# Side-chain swaps in an antibody Fv against a ribonuclease inhibitor-like protein

The target was the ribonuclease inhibitor-like protein of Carassius auratus.

Target sequence (residues cited without a prefix): MNNNNLQDSGVKLLCTGLENINCKLEILSLKNNCITEGGCHVLAAALNSNPSNLTELDLSENKLGNPGMKIISTLFENVQCRLEKLNLKNNCITEGGCHVLAAALNSNPSNLTELDMSENKLGNPGMKIILTLFENVQCRLEKLKVSE

Starting Fv (heavy chain H: and light chain L:, each numbered sequentially): VH: QVQLQESGPGLVKPSETLSLTCTVSGGSVTDLLILWGWIRQPPGKGLEWIGSINNRRNTFYNPSLKSRVTISVDTSKNQFSLKMNSMTAADTAVYYCARESVDIINPRSGQISINIGYWGQGTLVTVSS VL: QSALTQPPSVSGAPGQRVAISCTGSSANIGGGLEVHWYQQLPRTAPKLLIYGNDSRRSGVPDRFSGSQSGTSASLVITGLQPEDEADYFCQSNEVLSYNPVFGTGTKVTVL

The predicted pose of the binder on its target:
């Protein structure tokens, strides 16, 4: 479901359906839907309450910001999370979002192999923090996109 | 906004050395996962990568030009430079400085992808007696 | 370094679809190296349009799309506009060295 202008309230309706879908959905795309921090709360609650075979999540071109990143990073605190690919391209994420995401991924085993953070203004401090993921033996990250 | 500006002479005599400087603003020549590059374009023709330098001063050169090219960085001035020896008429081109972004594709094999998100406006260098 | 091969020119009327091919080899695109696309308007520097095969840079209209398969890549412009008249270059990297390699360039003419 891409480019549909769902906004945070539309995410709430979608997440009601996700909570009822048992282990069939592997790929969820919410690209360019004006999702903000509020939508992140609803999405994370749905995905954490009823973990599925979801391996790919595309949240690119939304308005998460660092507050939304804090909430999305809680997905990796769930030991049942099977996410392998996460797309956060162009979401107004800066150094603060890098701190919370890296903390979650460095402290918790994950299946994440691909992370796209392109077109966010991470800066050298944010970049240094994200690059620590490659030094962690518990992190399986292989592909990292950071192009601006 | 990152901005790049070339400076240097527009006219170089045959056999002499071209020296160009690129001034970086809105970013730093020490940025991680960035290479600072030079690309040229003869009038009416395609693009040719000359070489790049990273934040640790490692240099990478087009093999066809390597013997006469030197790229360097001055962190105190936030600049990087191109020197190309033994210029000939075939070297007449627009010269661009560039900020090249590195994406990591496979850290075990070392596979990367390089794209060029920011270009200077270009400076025409003519080689003429 | 071998250049990536592009057609010298393509043309279309406003509103039409044009496609630009970019053909490489196992030494670049076929080795799994990504393709990026640049637009060069007359007398200006190139500007990144598409990176990582299919990712549009912010601000690029969605009528531009990229794809890659095997040793080749394609840039498609739908709904062709007069301002799309420009030169277009693909770019990949060489295997092992990862040095940038450019395509030969394609002039798009809007009729």
């Amino acid at each position: 479901m891409n480019n549909n202008n769902l906004q945070d309230s539309g995410v709430k309706l979608l997440c009601t359906g996700l909570e009822n879908i048992n282990c069939k959905l592997e790929i969820l795309s919410l690209k360019n839907n004006c999702i903000t921090e509020g939508g992140c709360h609803v999405l994370a609650a749905a995905l954490n309450s009823n973990p599925s075979n979801l391996t790919e999540l595309d949240l690119s071109e939304n308005k998460l910001g660092n507050p939304g990143m804090k909430i999305i990073s809680t997905l990796f605190e769930n030991v049942q999370c099977r996410l392998e690919k996460l797309n956060l391209k162009n979401n107004c994420i800066t150094e603060g979002g890098c701190h919370v995401l890296a903390a979650a991924l460095n402290s918790n085993p994950s299946n994440l192999t691909e992370l796209d953070m392109s077109e966010n203004k991470l800066g050298n401090p944010g970049m240094k923090i994200i690059l620590t993921l490659f030094e962690n033996v518990q992190c399986r990250l292989e592909k990292l996109k950071v192009s601006e | 906004q990152v901005q790049l500006q070339e400076s240097g002479p527009g006219l170089v005599k045959p056999s002499e050395t071209l020296s160009l400087t690129c001034t970086v603003s809105g970013g730093s020549v020490t940025d991680l996962l960035i290479l600072w590059g030079w690309i040229r374009q003869p009038p009416g023709k395609g693009l040719e990568w000359i070489g790049s330098i990273n934040n640790r001063r490692n240099t990478f050169y087009n093999p066809s030009l390597k013997s006469r090219v030197t790229i360097s960085v001055d962190t105190s001035k936030n600049q990087f430079s191109l020197k190309m020896n033994s210029m000939t008429a075939a070297d007449t081109a627009v010269y661009y400085c560039a900020r090249e972004s590195v994406d990591i594709i496979n850290p075990r094999s070392g596979q990367i992808s390089i794209n060029i998100g920011y270009w200077g406006q270009g400076t025409l260098v003519t080689v003429s007696s | 370094q071998s250049a990536l091969t592009q057609p010298p020119s393509v043309s279309g009327a406003p509103g039409q679809r044009v496609a630009i091919s970019c053909t490489g080899s196992s030494a670049n695109i076929g080795g799994g190296l990504e393709v990026h696309w640049y637009q060069q308007l007359p007398r200006t520097a190139p500007k990144l349009l598409i990176y990582g095969n299919d990712s549009r840079r912010s601000g690029v209209p969605d009528r531009f799309s990229g794809s890659q398969s095997g040793t080749s890549a394609s840039l498609v412009i739908t709904g062709l506009q007069p301002e799309d008249e420009a030169d277009y270059f693909c770019q990949s990297n060489e295997v092992l060295s990862y040095n940038p390699v450019f395509g030969t360039g394609t002039k798009v003419t809007v009729l």

Every structure and every verdict on binding was predicted from a computer model, not measured.

## 1. Variant H:S101T/L:S55D

The predicted effect of H:S101T/L:S55D was strongly negative relative to the starting design. In CDR-H3, H:S101 had rested against S147, and the larger threonine reached V146 as well. In CDR-L2, L:S55 had only grazed K89, whereas aspartate formed salt bridges with K89 and K145.

However, the new carboxylate sat near the target's acidic D116, and L:E34 lost its own salt bridge to K145. Charge repulsion and competition for that lysine may have outweighed the gains, although neither swap was tested alone.

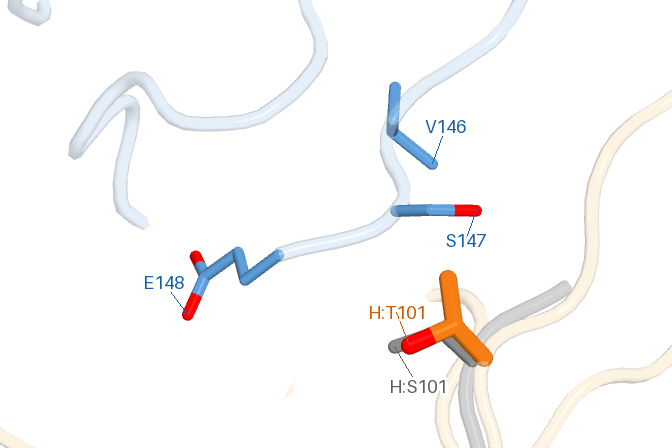
H:S101T beside V146, S147 and E148, with the old side chain in gray, the new one in orange and target residues in blue. The close-ups each come from a single predicted structure, whose polar contacts are dashed; only those that persist from model to model count as bonds in the text.

## 2. Variant H:G117S

H:G117S came out behind the starting design in the prediction. This CDR-H3 glycine had made no lasting contact with the target, and serine merely brushed E148. Meanwhile, L:E34 lost its salt bridge to K145, and L:Y51 no longer lay against E119. Adding a side chain may have shifted the loop and the neighboring light chain for little return.

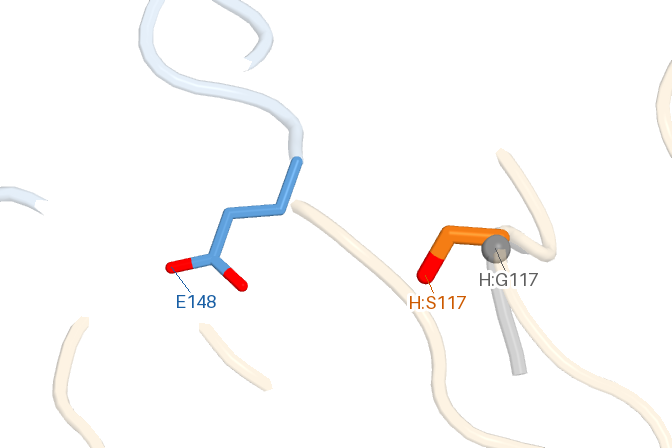
H:G117S with the target's E148.

## 3. Variant H:R108M/H:N115M

H:R108M/H:N115M, both in CDR-H3, was predicted to diminish binding sharply. H:R108 had had no stable partner on the target, while H:N115 had hydrogen-bonded to S147. The variant could not be placed reliably on the target, so its contacts were unknown. Methionine cannot reproduce the hydrogen bonding of an amide, which suggested one cause, but removal of the arginine could also have contributed.

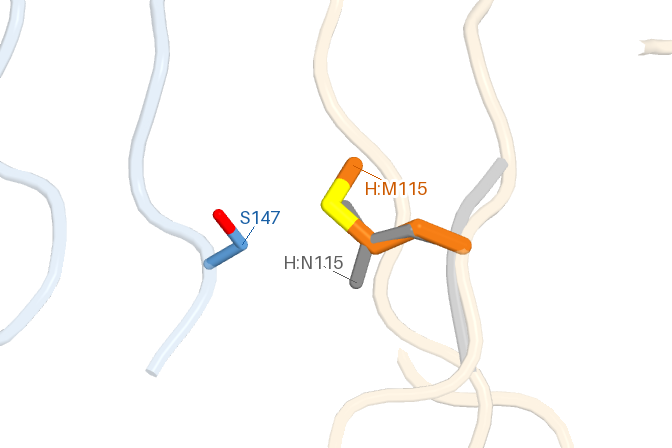
H:N115M with the target's S147.

## 4. Variant L:R57P

With L:R57P in CDR-L2, the modelled interaction became much weaker. The arginine had donated a hydrogen bond to the backbone of E148, and no dependable arrangement of the complex emerged after the swap. Proline offers no such donor and restricts the backbone, so it may also have disturbed L:R56 and L:S58, whose backbones had bonded to K89 and E119, respectively.

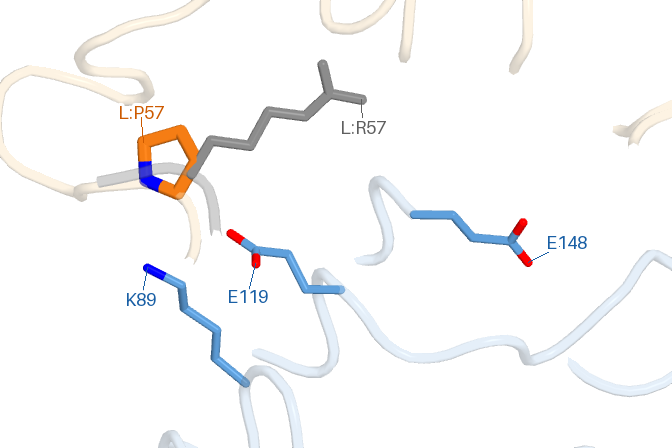
L:R57P shown with K89, E119 and E148 of the target.

## 5. Variant H:N55H/H:N106P

H:N55H/H:N106P was predicted to be very harmful. H:N55 in CDR-H2 had not engaged the target consistently, and H:N106 in CDR-H3 had only skimmed E142. The modelled complex was too uncertain to assign new contacts. A proline directly before H:P107 could have distorted the stretch of loop that met F134 and L144, but its effect could not be separated from that of the histidine.

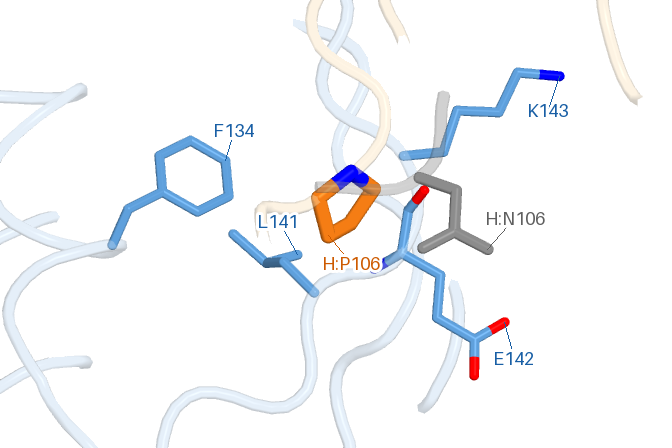
H:N106P near the target's F134, L141, E142 and K143.

## 6. Variant H:D31Y

The CDR-H1 swap H:D31Y had a negative predicted effect, leaving the starting Fv as the best design so far. Tyrosine, like aspartate, made only glancing contact with N124, so the ring found little surface to cover. Elsewhere, H:R99 gained a salt bridge to E148, but the bridge from L:E34 to K145 and the packing of L:Y51 against E119 disappeared. The same losses had accompanied H:G117S, suggesting that these light-chain contacts mattered.

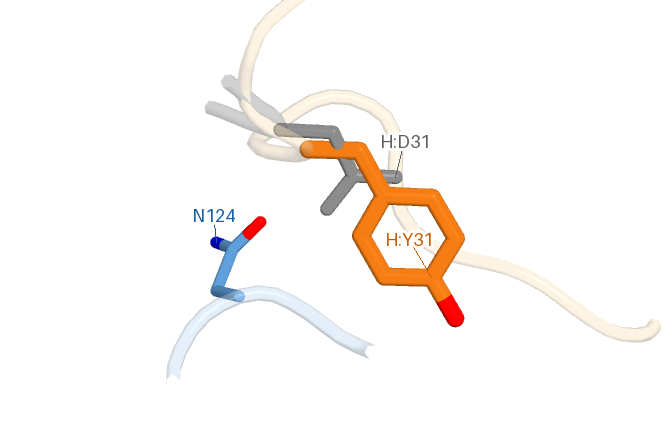
H:D31Y with the target's N124.

## 7. Variant H:N54D/L:P100V

H:N54D/L:P100V came out ahead in the prediction, and both swaps were carried forward in the best design so far. Neither H:N54 in CDR-H2 nor L:P100 in CDR-L3 had held a persistent contact with the target, and their replacements made none either. The contacts therefore did not explain the gain. An indirect effect on loop shape or charge was possible, and neither swap could be credited alone.

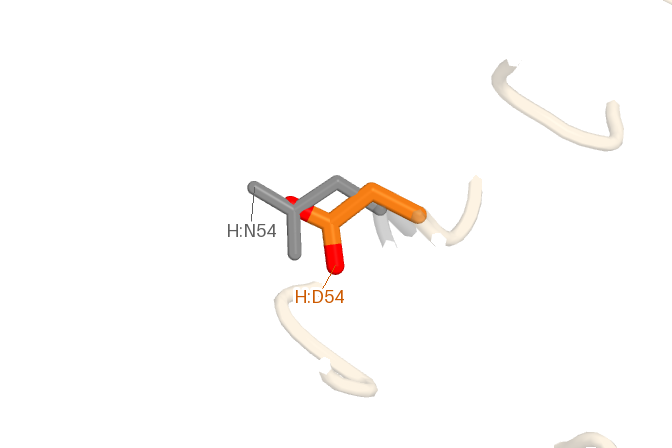
H:N54D, with no target residue near enough to be drawn.

## 8. Variant L:Y51Q

The framework swap L:Y51Q fell far behind the best design so far in the prediction. Tyrosine had both lain against and hydrogen-bonded to S118 and E119, whereas glutamine bonded to S147 instead. L:E34 gained a salt bridge to K143 and L:S55 a hydrogen bond to K89, while H:L33 lost its packing against M127. The new polar contacts apparently could not replace a rigid ring that covered surface while positioning its hydroxyl group.

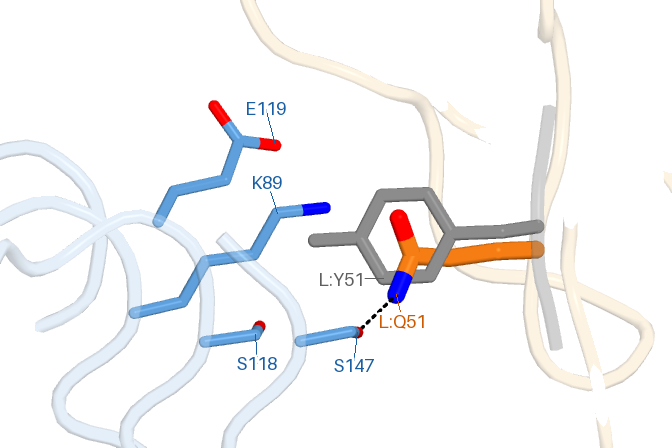
L:Y51Q among the target's K89, S118, E119 and S147.

## 9. Variant H:I104W

H:I104W in CDR-H3 made the modelled interaction far weaker. Isoleucine had nestled against F134 and L144. Tryptophan kept the packing and the backbone-to-backbone hydrogen bond with L144 but lost F134. Packing of H:L32 against M127 and of H:Y118 against E148 also vanished.

A new hydrogen bond from H:R108 to the C139 backbone and a salt bridge from L:E34 to K143 did not compensate. The indole was probably too bulky for this hydrophobic patch and displaced other parts of the binder.

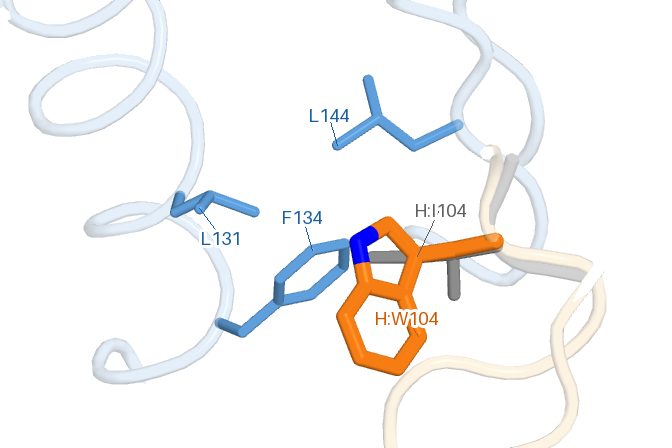
H:I104W beside the target's L131, F134 and L144.

## 10. Variant H:I105L

H:I105L was predicted to boost binding and joined the best design so far. At this CDR-H3 position, isoleucine had lightly touched E142 and K143, and leucine added an equally faint contact with K145. So small a difference hardly explained the result. Moving the side-chain branch away from the backbone may have eased the fit of the loop next to H:I104.

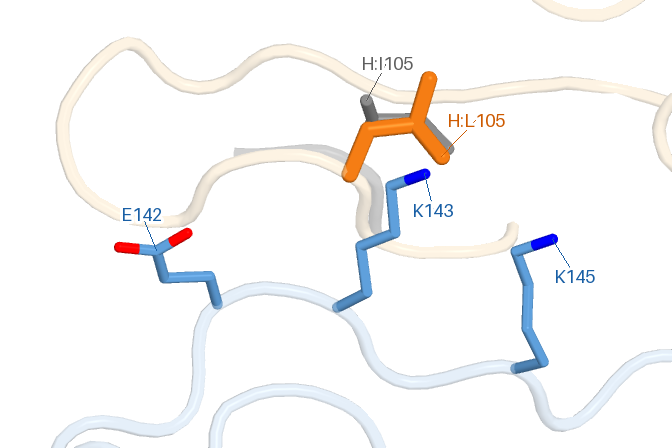
H:I105L with E142, K143 and K145 of the target.

## 11. Variant H:R57G

H:R57G in CDR-H2 was predicted to be harmless, but it offered no advantage and was not kept. Neither arginine nor glycine maintained contact with the target, which was consistent with the tolerance for losing a long, charged side chain here.

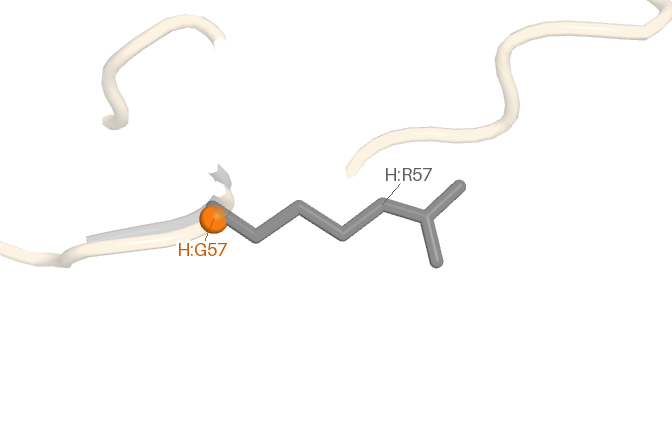
H:R57G, with no target residue within drawing range.

## 12. Variant L:S55G

The modelled interaction was essentially unchanged by L:S55G, so serine was retained. Both residues only grazed K89 from CDR-L2, suggesting that the serine hydroxyl contributed little. The setback with H:S101T/L:S55D thus more likely arose from what was added than from the loss of this serine, although that variant was built on an earlier design.

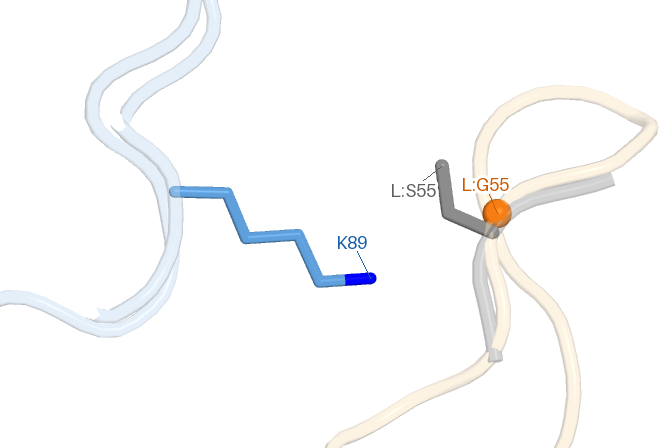
L:S55G with the target's K89.

## 13. Variant H:I34R

H:I34R in CDR-H1 was predicted to be helpful and became part of the best design so far. Isoleucine had made no sustained contact, whereas arginine hydrogen-bonded to the V146 backbone and formed a salt bridge with E148. Its length and positive charge appeared to suit this acidic end of the target sequence.

In addition, H:L33 gained packing against V146, H:S101 bonded to the E148 backbone, and L:Y51 settled against S147 while losing its hydrogen bond to S118. A closer overall fit around V146 to E148 may therefore have shared in the gain.

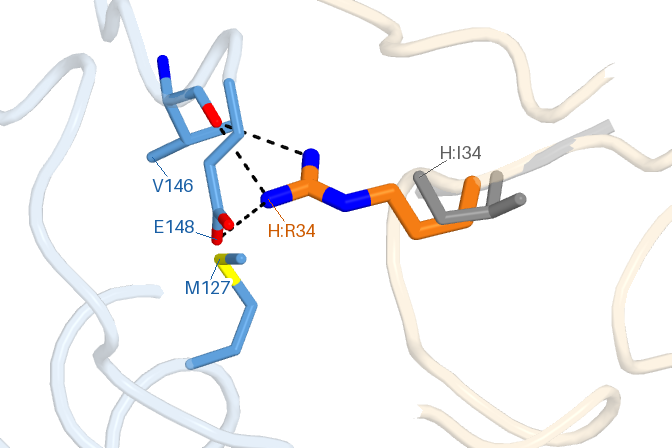
H:I34R near the target's M127, V146 and E148.

## 14. Variant H:V102I

The predicted effect of H:V102I in CDR-H3 was neutral, and the swap was not adopted. Valine and isoleucine each made only marginal contact with V146, so the extra carbon apparently found no useful surface.

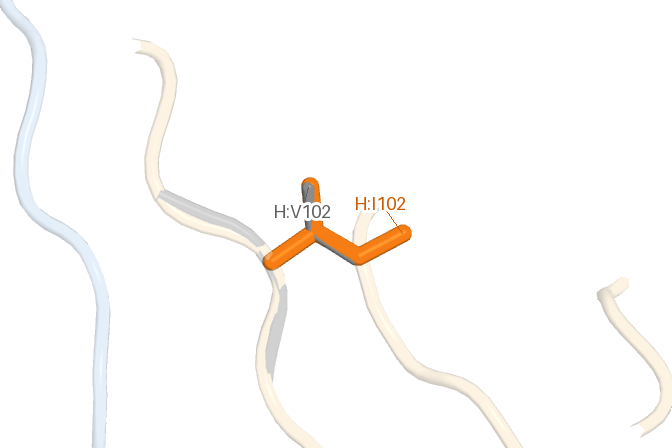
H:V102I, with no target residue close enough to be shown.

## Final design and what the predictions favored

The best design overall carried H:I34R/H:N54D/H:I105L/L:P100V. It came out far ahead of the starting Fv in the prediction, and its interface was modelled with confidence.

Final sequence: VH: QVQLQESGPGLVKPSETLSLTCTVSGGSVTDLLRLWGWIRQPPGKGLEWIGSIDNRRNTFYNPSLKSRVTISVDTSKNQFSLKMNSMTAADTAVYYCARESVDILNPRSGQISINIGYWGQGTLVTVSS VL: QSALTQPPSVSGAPGQRVAISCTGSSANIGGGLEVHWYQQLPRTAPKLLIYGNDSRRSGVPDRFSGSQSGTSASLVITGLQPEDEADYFCQSNEVLSYNVVFGTGTKVTVL

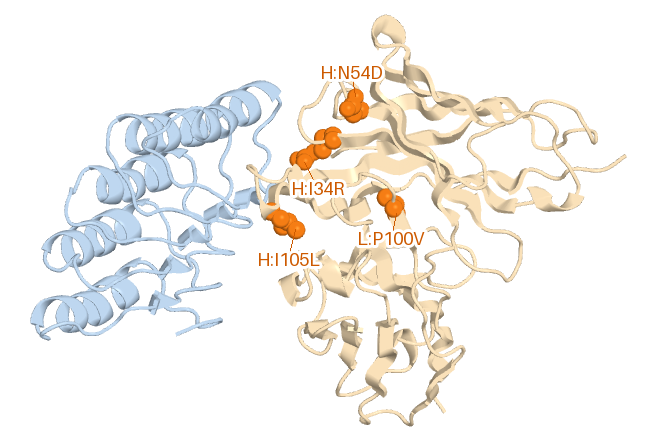
The final complex, with the target in pale blue, the binder in pale orange and the side chains that differ from the start as orange spheres.

The predictions favored a binder that surrounded the target's segment from K145 to E148 with complementary polar groups. Arginines H:R34 and H:R99 paired with E148, and the acidic L:E34 paired with K145. H:S101, H:D103, H:N115 and L:R57 supplied hydrogen bonds, often to the target's backbone, while the ring of H:Y118 lay against E148.

The hydrophobic surface formed by M127, L131 and F134 was covered by the aliphatic H:L32, H:L33, H:I104 and H:P107, with isoleucine much preferred to tryptophan at H:I104. Against S118 and E119, the models favored the aromatic L:Y51 over glutamine. They also preferred H:L105 and the pair H:D54/L:V100, for reasons the contacts left unclear.

Besides bulk at H:I104 and loss of the L:Y51 ring, the predictions argued against proline at L:R57, serine at H:G117 and tyrosine at H:D31. Proline at H:N106, methionine at H:N115 and an acid at L:S55 near the target's D116 were also suspect, though each was tested only alongside another swap. New salt bridges did not rescue variants that also gave up existing packing or brought like charges together.